An arginine on a strand of the target, a cupin domain-containing protein from Streptomycetaceae, lies where acidic side chains from neighbouring helices of an 88-residue minibinder converge. Every statement about binding here derives from a prediction, with structures and outcomes alike computed rather than measured.

The target sequence is MSHEPMQMQVLDVHEVEPVEVAPGITRRRLPATPRARGWMYDFAPGAQWPEEDVHEAEERYYVISGEFIDCGHRLGPGSYVVFAPGSTHRPRTETGARMLGISILTR

The starting binder sequence is ETLLERYRRAVAQIDSGLPPEEEVRYARAAASLMEAVFVNSDEAYRYIVAIVYEPDPERARALRRELKALFLAQLDEFAAAAEEYERQ

Predicted structure:
């Protein structure tokens, strides 16, 4: 039989209002559960996260478009990145870039 | 130091007479702690960005005061989320 509505959540991210969280950086909140949250981030050309970002949770991101420069790597489309809890990073882009990010509560 | 103690300490520095750029760094620290325990931080970030773009120092200070009030209003939600996070 069909699943309960809460077993599958569907979102058209293009209908989500972006929120600017730092100069040149916006995000769209994706469906979340108590154990995981997601965002789609857009960085304008030249944008950089304003401080070293310390992840209390496991973080992952997938580069959708453009190039991120993060932790000494140049990460183009298709790059899949995993940060263990306690990791730090400060992503930036020269060209502009978009990523899908997921935080997973592992503690 | 517990996550709640870190949150309270960061919030205390906002609108406290420090250089404006330091107060913004503490506001970002408080918002980052909300993120760490899965409390919605969107409105806090809207304030932070508005403060960063505001050229009038008196208006920027008023916004920092409002942001501090928002963080304080979130204390109970933060405390519950932090307790859940630390229990795991």
């Amino acid at each position: 039989m069909s699943h309960e509505p809460m077993q599958m959540q569907v979102l058209d991210v293009h209908e989500v209002e972006p929120v600017e969280v730092a100069p040149g950086i916006t995000r769209r909140r994706l469906p979340a559960t108590p154990r995981a949250r997601g965002w789609m981030y857009d960085f304008a050309p030249g944008a950089q996260w304003p401080e070293e970002d310390v992840h209390e949770a496991e973080e992952r991101y997938y580069v959708i478009s453009g190039e991120f420069i993060d932790c000494g790597h140049r990460l183009g489309p298709g790059s899949y990145v995993v940060f263990a809890p306690g990791s730090t990073h400060r992503p930036r882009t020269e060209t502009g870039a978009r990523m899908l990010g997921i935080s997973i509560l592992t503690r | 130091e517990t996550l709640l103690e870190r949150y309270r300490r960061a919030v205390a520095q906002i609108d406290s007479g420090l250089p404006p750029e330091e107060e913004v760094r503490y506001a970002r620290a408080a918002a980052s702690l909300m993120e760490a325990v899965f409390v919605n931080s969107d409105e806090a970030y809207r304030y932070i960005v508005a403060i960063v773009y505001e050229p009038d120092p008196e208006r920027a200070r008023a916004l920092r005061r409002e942001l501090k009030a928002l963080f304080l209003a979130q204390l109970d939600e933060f405390a519950a989320a932090a307790e859940e996070y630390e229990r795991q």

That arginine, R27, forms salt bridges with binder E35 and D42. Binder helix 3 follows the target from V19 to P23, while helix 4 ends near target L105. Each variant is compared with the baseline, the best design so far, and its swaps are carried forward only where stated.

Together, R28->L and E35->A in helix 2 greatly reduce predicted binding. In the baseline, binder R28 rests on target P50 and pairs with E51, while binder E35 pairs with target R27. Neither replacement can form a salt bridge, a likely cost, though the variant yields no reliable pose.

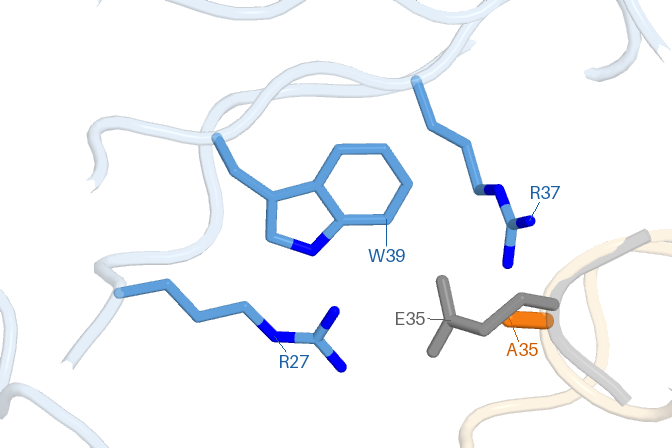
E35->A is overlaid on the earlier pose, with the old side chain gray, the new one orange, and target R27, R37 and W39 blue. Each close-up shows one of several predicted models, with close polar atoms joined by dashes; the text follows the consensus of the predictions, so the two can differ.

Q88->G, at the binder's C-terminus, leaves predicted binding essentially unchanged. Glutamine lies against target L105 and R107, whereas glycine only grazes R107. The terminal side chain seems dispensable, although new packing by binder F38 and Y45 may compensate.

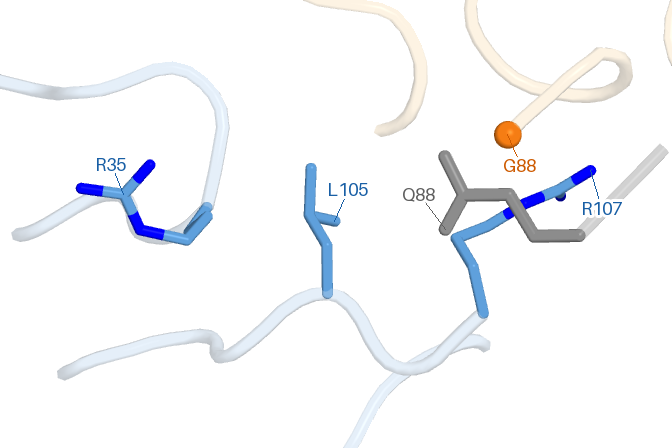
Q88->G is shown beside target R35, L105 and R107.

With D42->Q and R46->V in helix 3, predicted binding falls sharply. Both original residues touch target V19, and the aspartate also bridges to R27 and R29. The variant cannot be placed confidently; losing the charge beside these arginines is a plausible cause, but the swaps' effects cannot be separated.

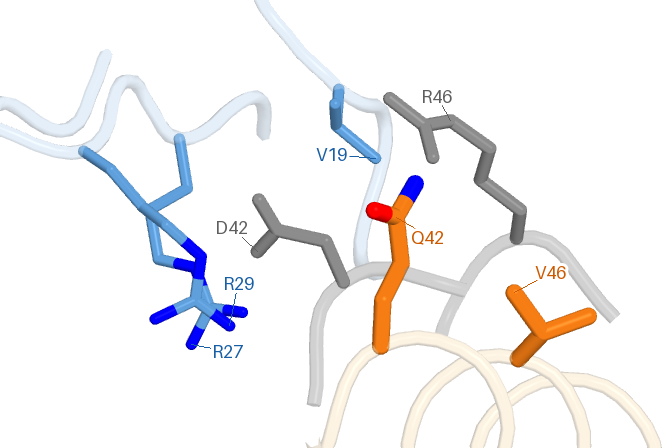
D42->Q and R46->V appear with target V19, R27 and R29.

Further along helix 3, V49->T and Y53->N reduce predicted binding. Valine covers target E20, V21 and A22, while threonine contacts only E20, adding a hydrogen bond to its backbone. Asparagine keeps neither the tyrosine's hydrogen bond to target E20 nor its packing against E20 and P23. Binder R28 also trades its salt bridge for a hydrogen bond to the target V21 backbone. The new bonds apparently fail to cover these losses.

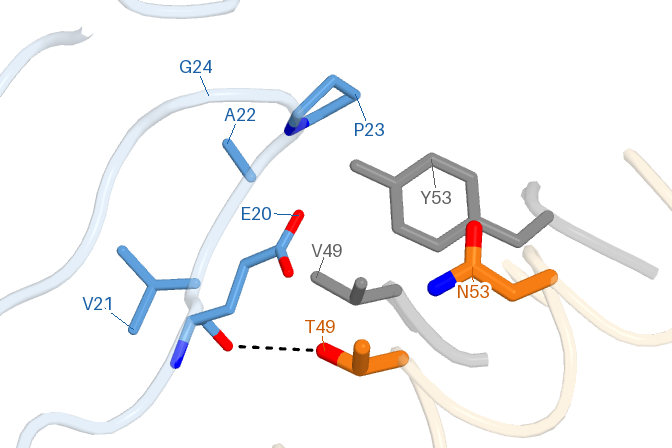
V49->T and Y53->N are drawn with target E20 through G24.

The loop swaps F38->G and N40->Y improve predicted binding, and both enter the baseline. Glycine gives up the phenylalanine's packing against target R35, A36, R37, S103 and L105 but preserves the backbone hydrogen bond to R37. Tyrosine lies against target R29, to which asparagine made a hydrogen bond. Binder Y45 and Q88 gain contact with target R27 and T106, respectively. A more flexible loop or an aromatic ring against arginine could explain the gain.

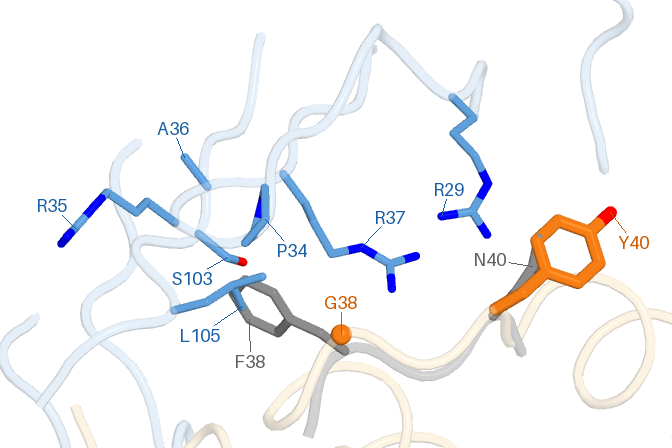
F38->G and N40->Y are shown among target residues including R29, R35, R37 and L105.

Combining S41->E in that loop with Y85->E in helix 4 reduces predicted binding. At position 41, a hydrogen bond to target R27 gives way to salt bridges with R27 and R29. Position 85, however, loses its hydrogen bond to the target E56 backbone and its packing against L105, and now scarcely reaches R107. Binder A36 also leaves target E56 while gaining a backbone hydrogen bond to R37. The lost packing may outweigh the added charge pairing.

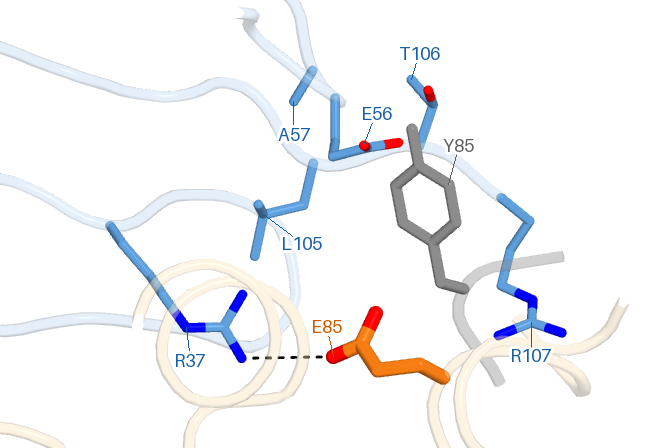
Y85->E appears near target E56, L105 and R107.

After the loop swap Y40->D, predicted binding is about the same. A salt bridge to target R29 replaces the ring's packing, suggesting that this arginine accepts either kind of partner. The baseline keeps tyrosine.

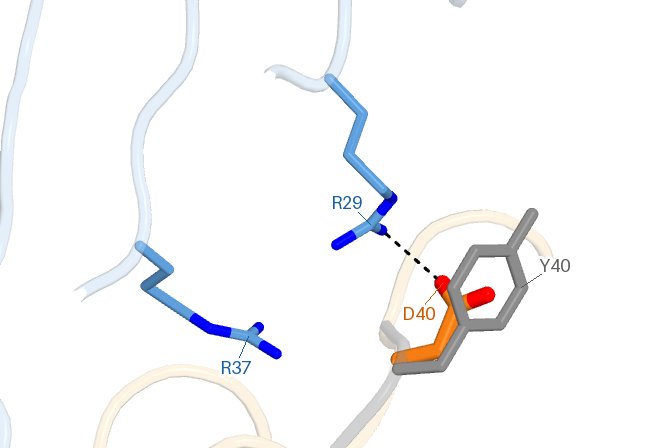
Y40->D is shown with target R29 and R37.

R6->H in helix 1, paired with D42->Q, reduces predicted binding severely. The swaps remove the charges that pair binder R6 with target E56 and binder D42 with target R27 and R29, and no dependable pose emerges. Suspicion again falls on D42, without isolating it.

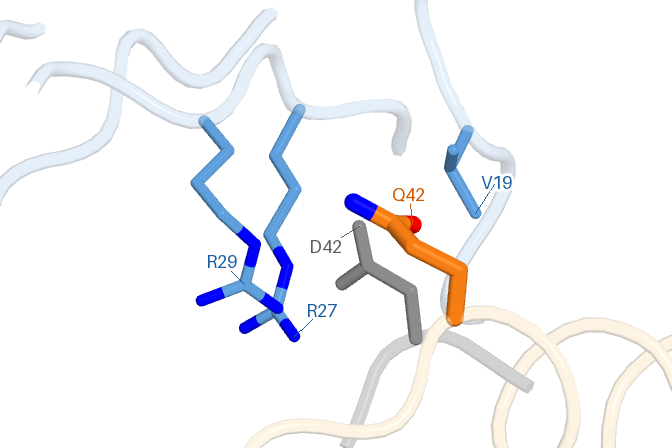
D42->Q is laid onto the earlier pose beside target V19, R27 and R29.

A variant carrying R28->K and R46->N shows a large drop in predicted binding. The original arginines meet target P50 and E51 from helix 2 and target V19 from helix 3; the new contacts are uncertain. Since lysine keeps the charge, the loss may reflect arginine's shape at position 28, the shortened side chain at 46, or both.

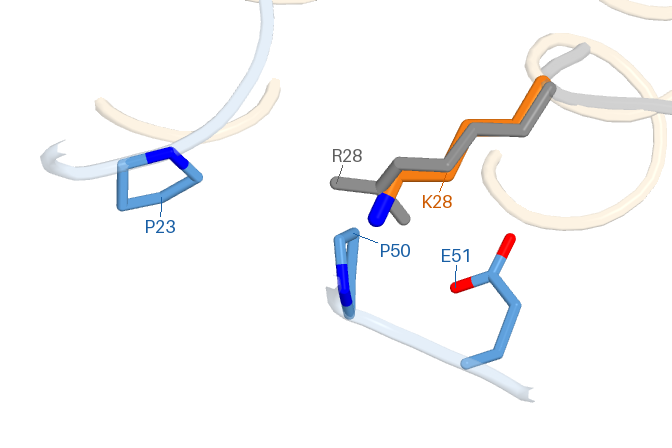
R28->K is superimposed on the earlier pose near target P23, P50 and E51.

On its own, E35->D in helix 2 improves predicted binding and is carried forward. Aspartate retains the salt bridge to target R27 and adds packing against W39. The shorter acid probably fits more snugly between these strand residues.

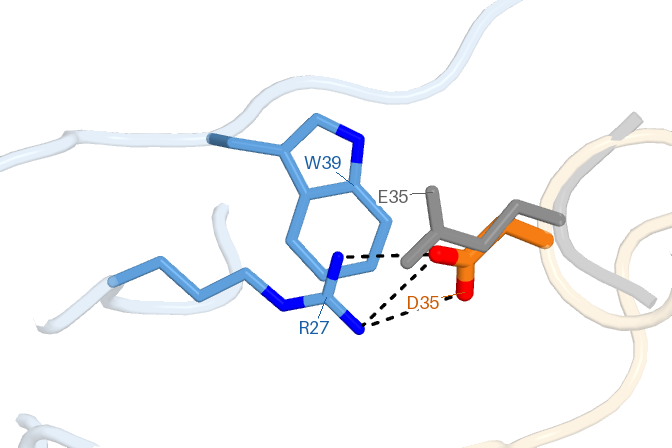
E35->D is drawn with target R27 and W39.

When R25->N in helix 2 accompanies D42->W, predicted binding is greatly reduced. Binder R25 only brushes target E51 in the baseline, whereas D42 engages target V19, R27 and R29. A bulky, neutral ring in place of that acid is the likelier cause, though there is no trustworthy pose to confirm it.

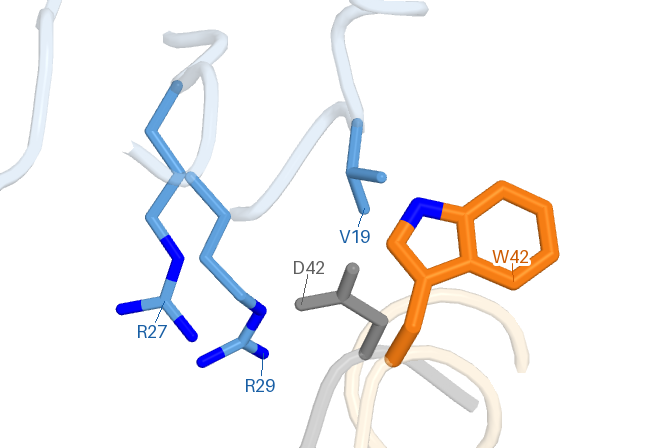
D42->W is overlaid on the earlier pose with target V19, R27 and R29.

Y53->A in helix 3 and E86->K in helix 4 together lower predicted binding. Neither new residue holds a stable contact with the target. Binder E86 had only skimmed target R107, so the tyrosine's lost hydrogen bond to target E20 and packing against E20 and P23 probably matter more.

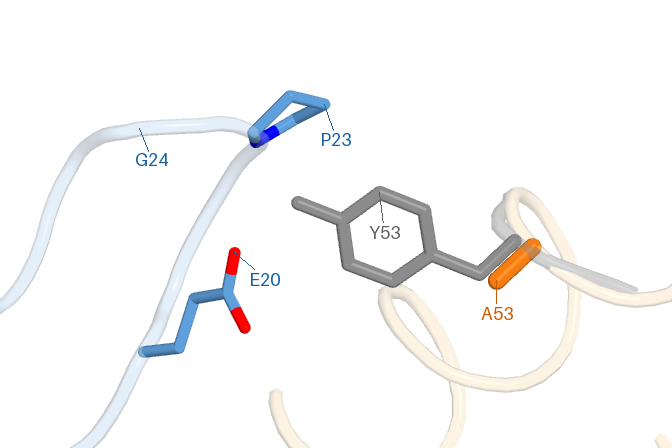
Y53->A appears beside target E20, P23 and G24.

With D35->W and R46->V, the reduction in predicted binding is large. Tryptophan cannot reproduce the aspartate's salt bridge to target R27 and may crowd W39, while valine may fall short of target V19. Both explanations remain inferences, as the variant's placement is unresolved.

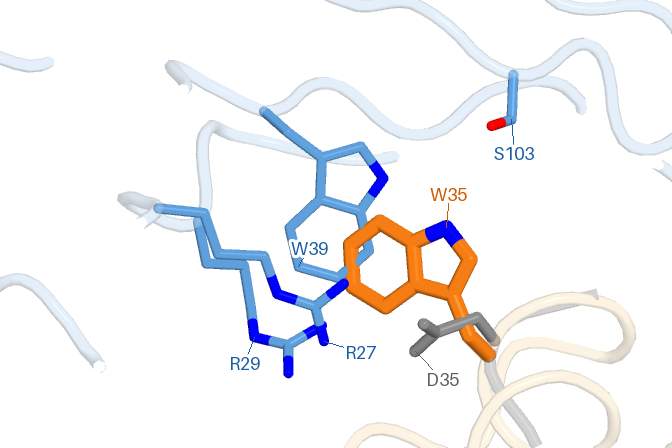
D35->W is laid onto the earlier pose among target R27, R29, W39 and S103.

R28->T in helix 2 and Y85->I in helix 4 cut predicted binding steeply. Threonine loses the salt bridge to target E51 and hardly reaches P50; isoleucine leaves target L105 and only grazes R107. Binder A36 also loses contact with target E56. These shorter, branched side chains seem unable to span the same gaps.

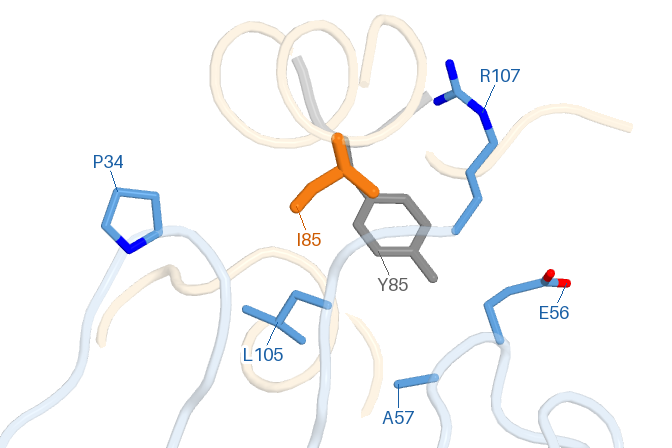
Y85->I is shown with target P34, E56, A57, L105 and R107.

A36->L in helix 2 and Y45->W in helix 3 improve predicted binding, and the baseline takes both. Leucine stays against target E56 and gains a backbone hydrogen bond to R37, while tryptophan covers target V21 and R27 as tyrosine did. Binder R28 adds packing against target E51, although binder D42 loses its bridge to target R27. Larger hydrophobic side chains may fill the interface better, but neither swap can be credited alone.

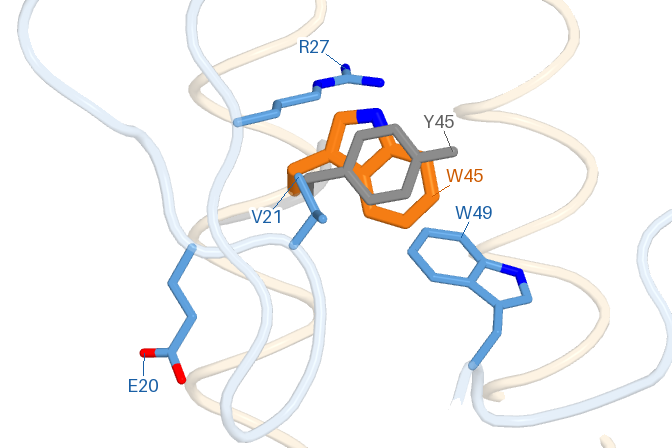
Y45->W is drawn with target E20, V21, R27 and W49.

The single swap Y53->W in helix 3 reduces predicted binding. Tryptophan still meets target P23 but loses the hydrogen bond and packing with E20, and binder W45 comes off target R27. An aromatic ring alone appears insufficient here.

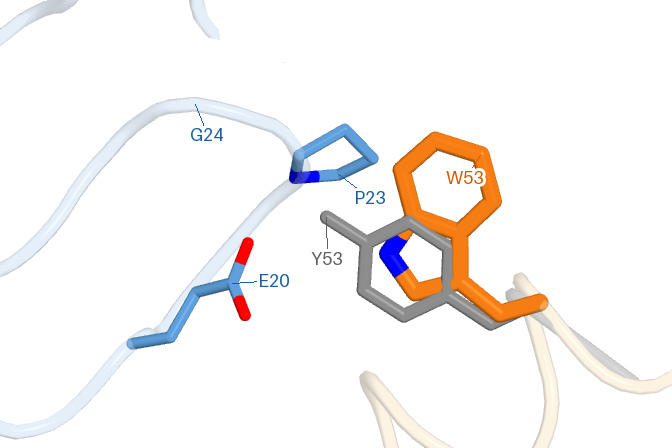
Y53->W is shown near target E20, P23 and G24.

With Y53->R, predicted binding holds roughly steady. A salt bridge to target E20 replaces the tyrosine's hydrogen bond and packing, and binder W45 again leaves target R27. Set against asparagine, alanine and tryptophan, this suggests that a polar link to E20 is what position 53 chiefly supplies. Tyrosine stays in the baseline.

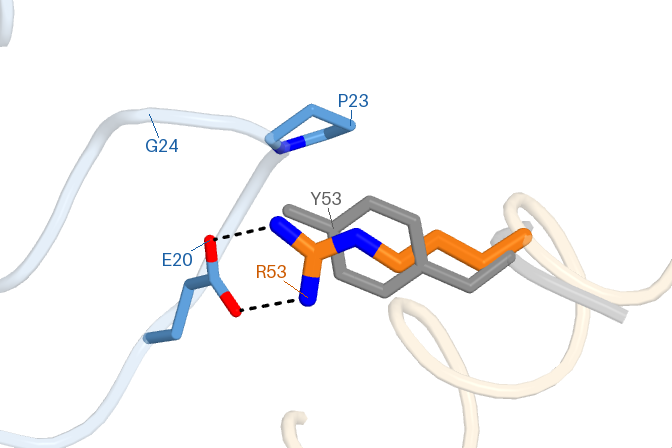
Y53->R appears with target E20, P23 and G24.

The best design overall carries E35->D, A36->L, F38->G, N40->Y and Y45->W. Its interface is confidently modelled, and its predicted binding is greatly improved over the start.

Its sequence is ETLLERYRRAVAQIDSGLPPEEEVRYARAAASLMDLVGVYSDEAWRYIVAIVYEPDPERARALRRELKALFLAQLDEFAAAAEEYERQ

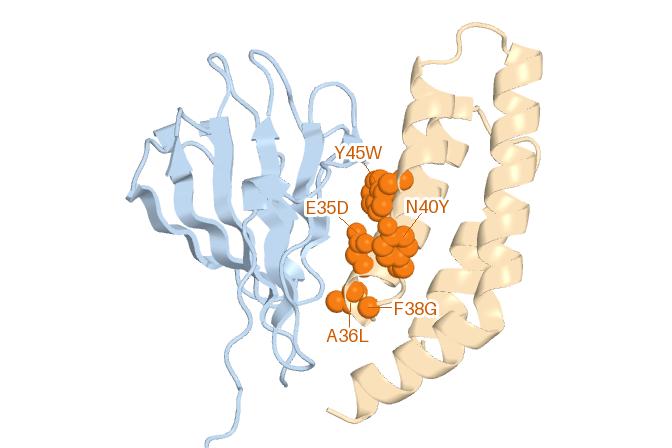
The whole final complex shows the target in pale blue and the binder in pale orange, with side chains that differ from the start as orange spheres.

Against this target, the predictions favor short acids at binder positions 35 and 42, facing target R27 and R29, and arginines at 6 and 28, facing target E56 and E51. Along the target stretch from V19 to P23, they favor binder W45, R46 and V49 for packing, with tyrosine or arginine at 53 to reach target E20. Binder L36 and G38 suit the region around target R37, position 40 takes tyrosine or aspartate, and binder Y85 covers target L105. Most of these preferences rest on paired swaps, with positions 35, 40 and 53 among the few tested alone. The predictions argue against neutral or bulky replacements for the acids, shorter side chains at 28, 46 and 85, and any residue at 53 that gives up the polar link to target E20.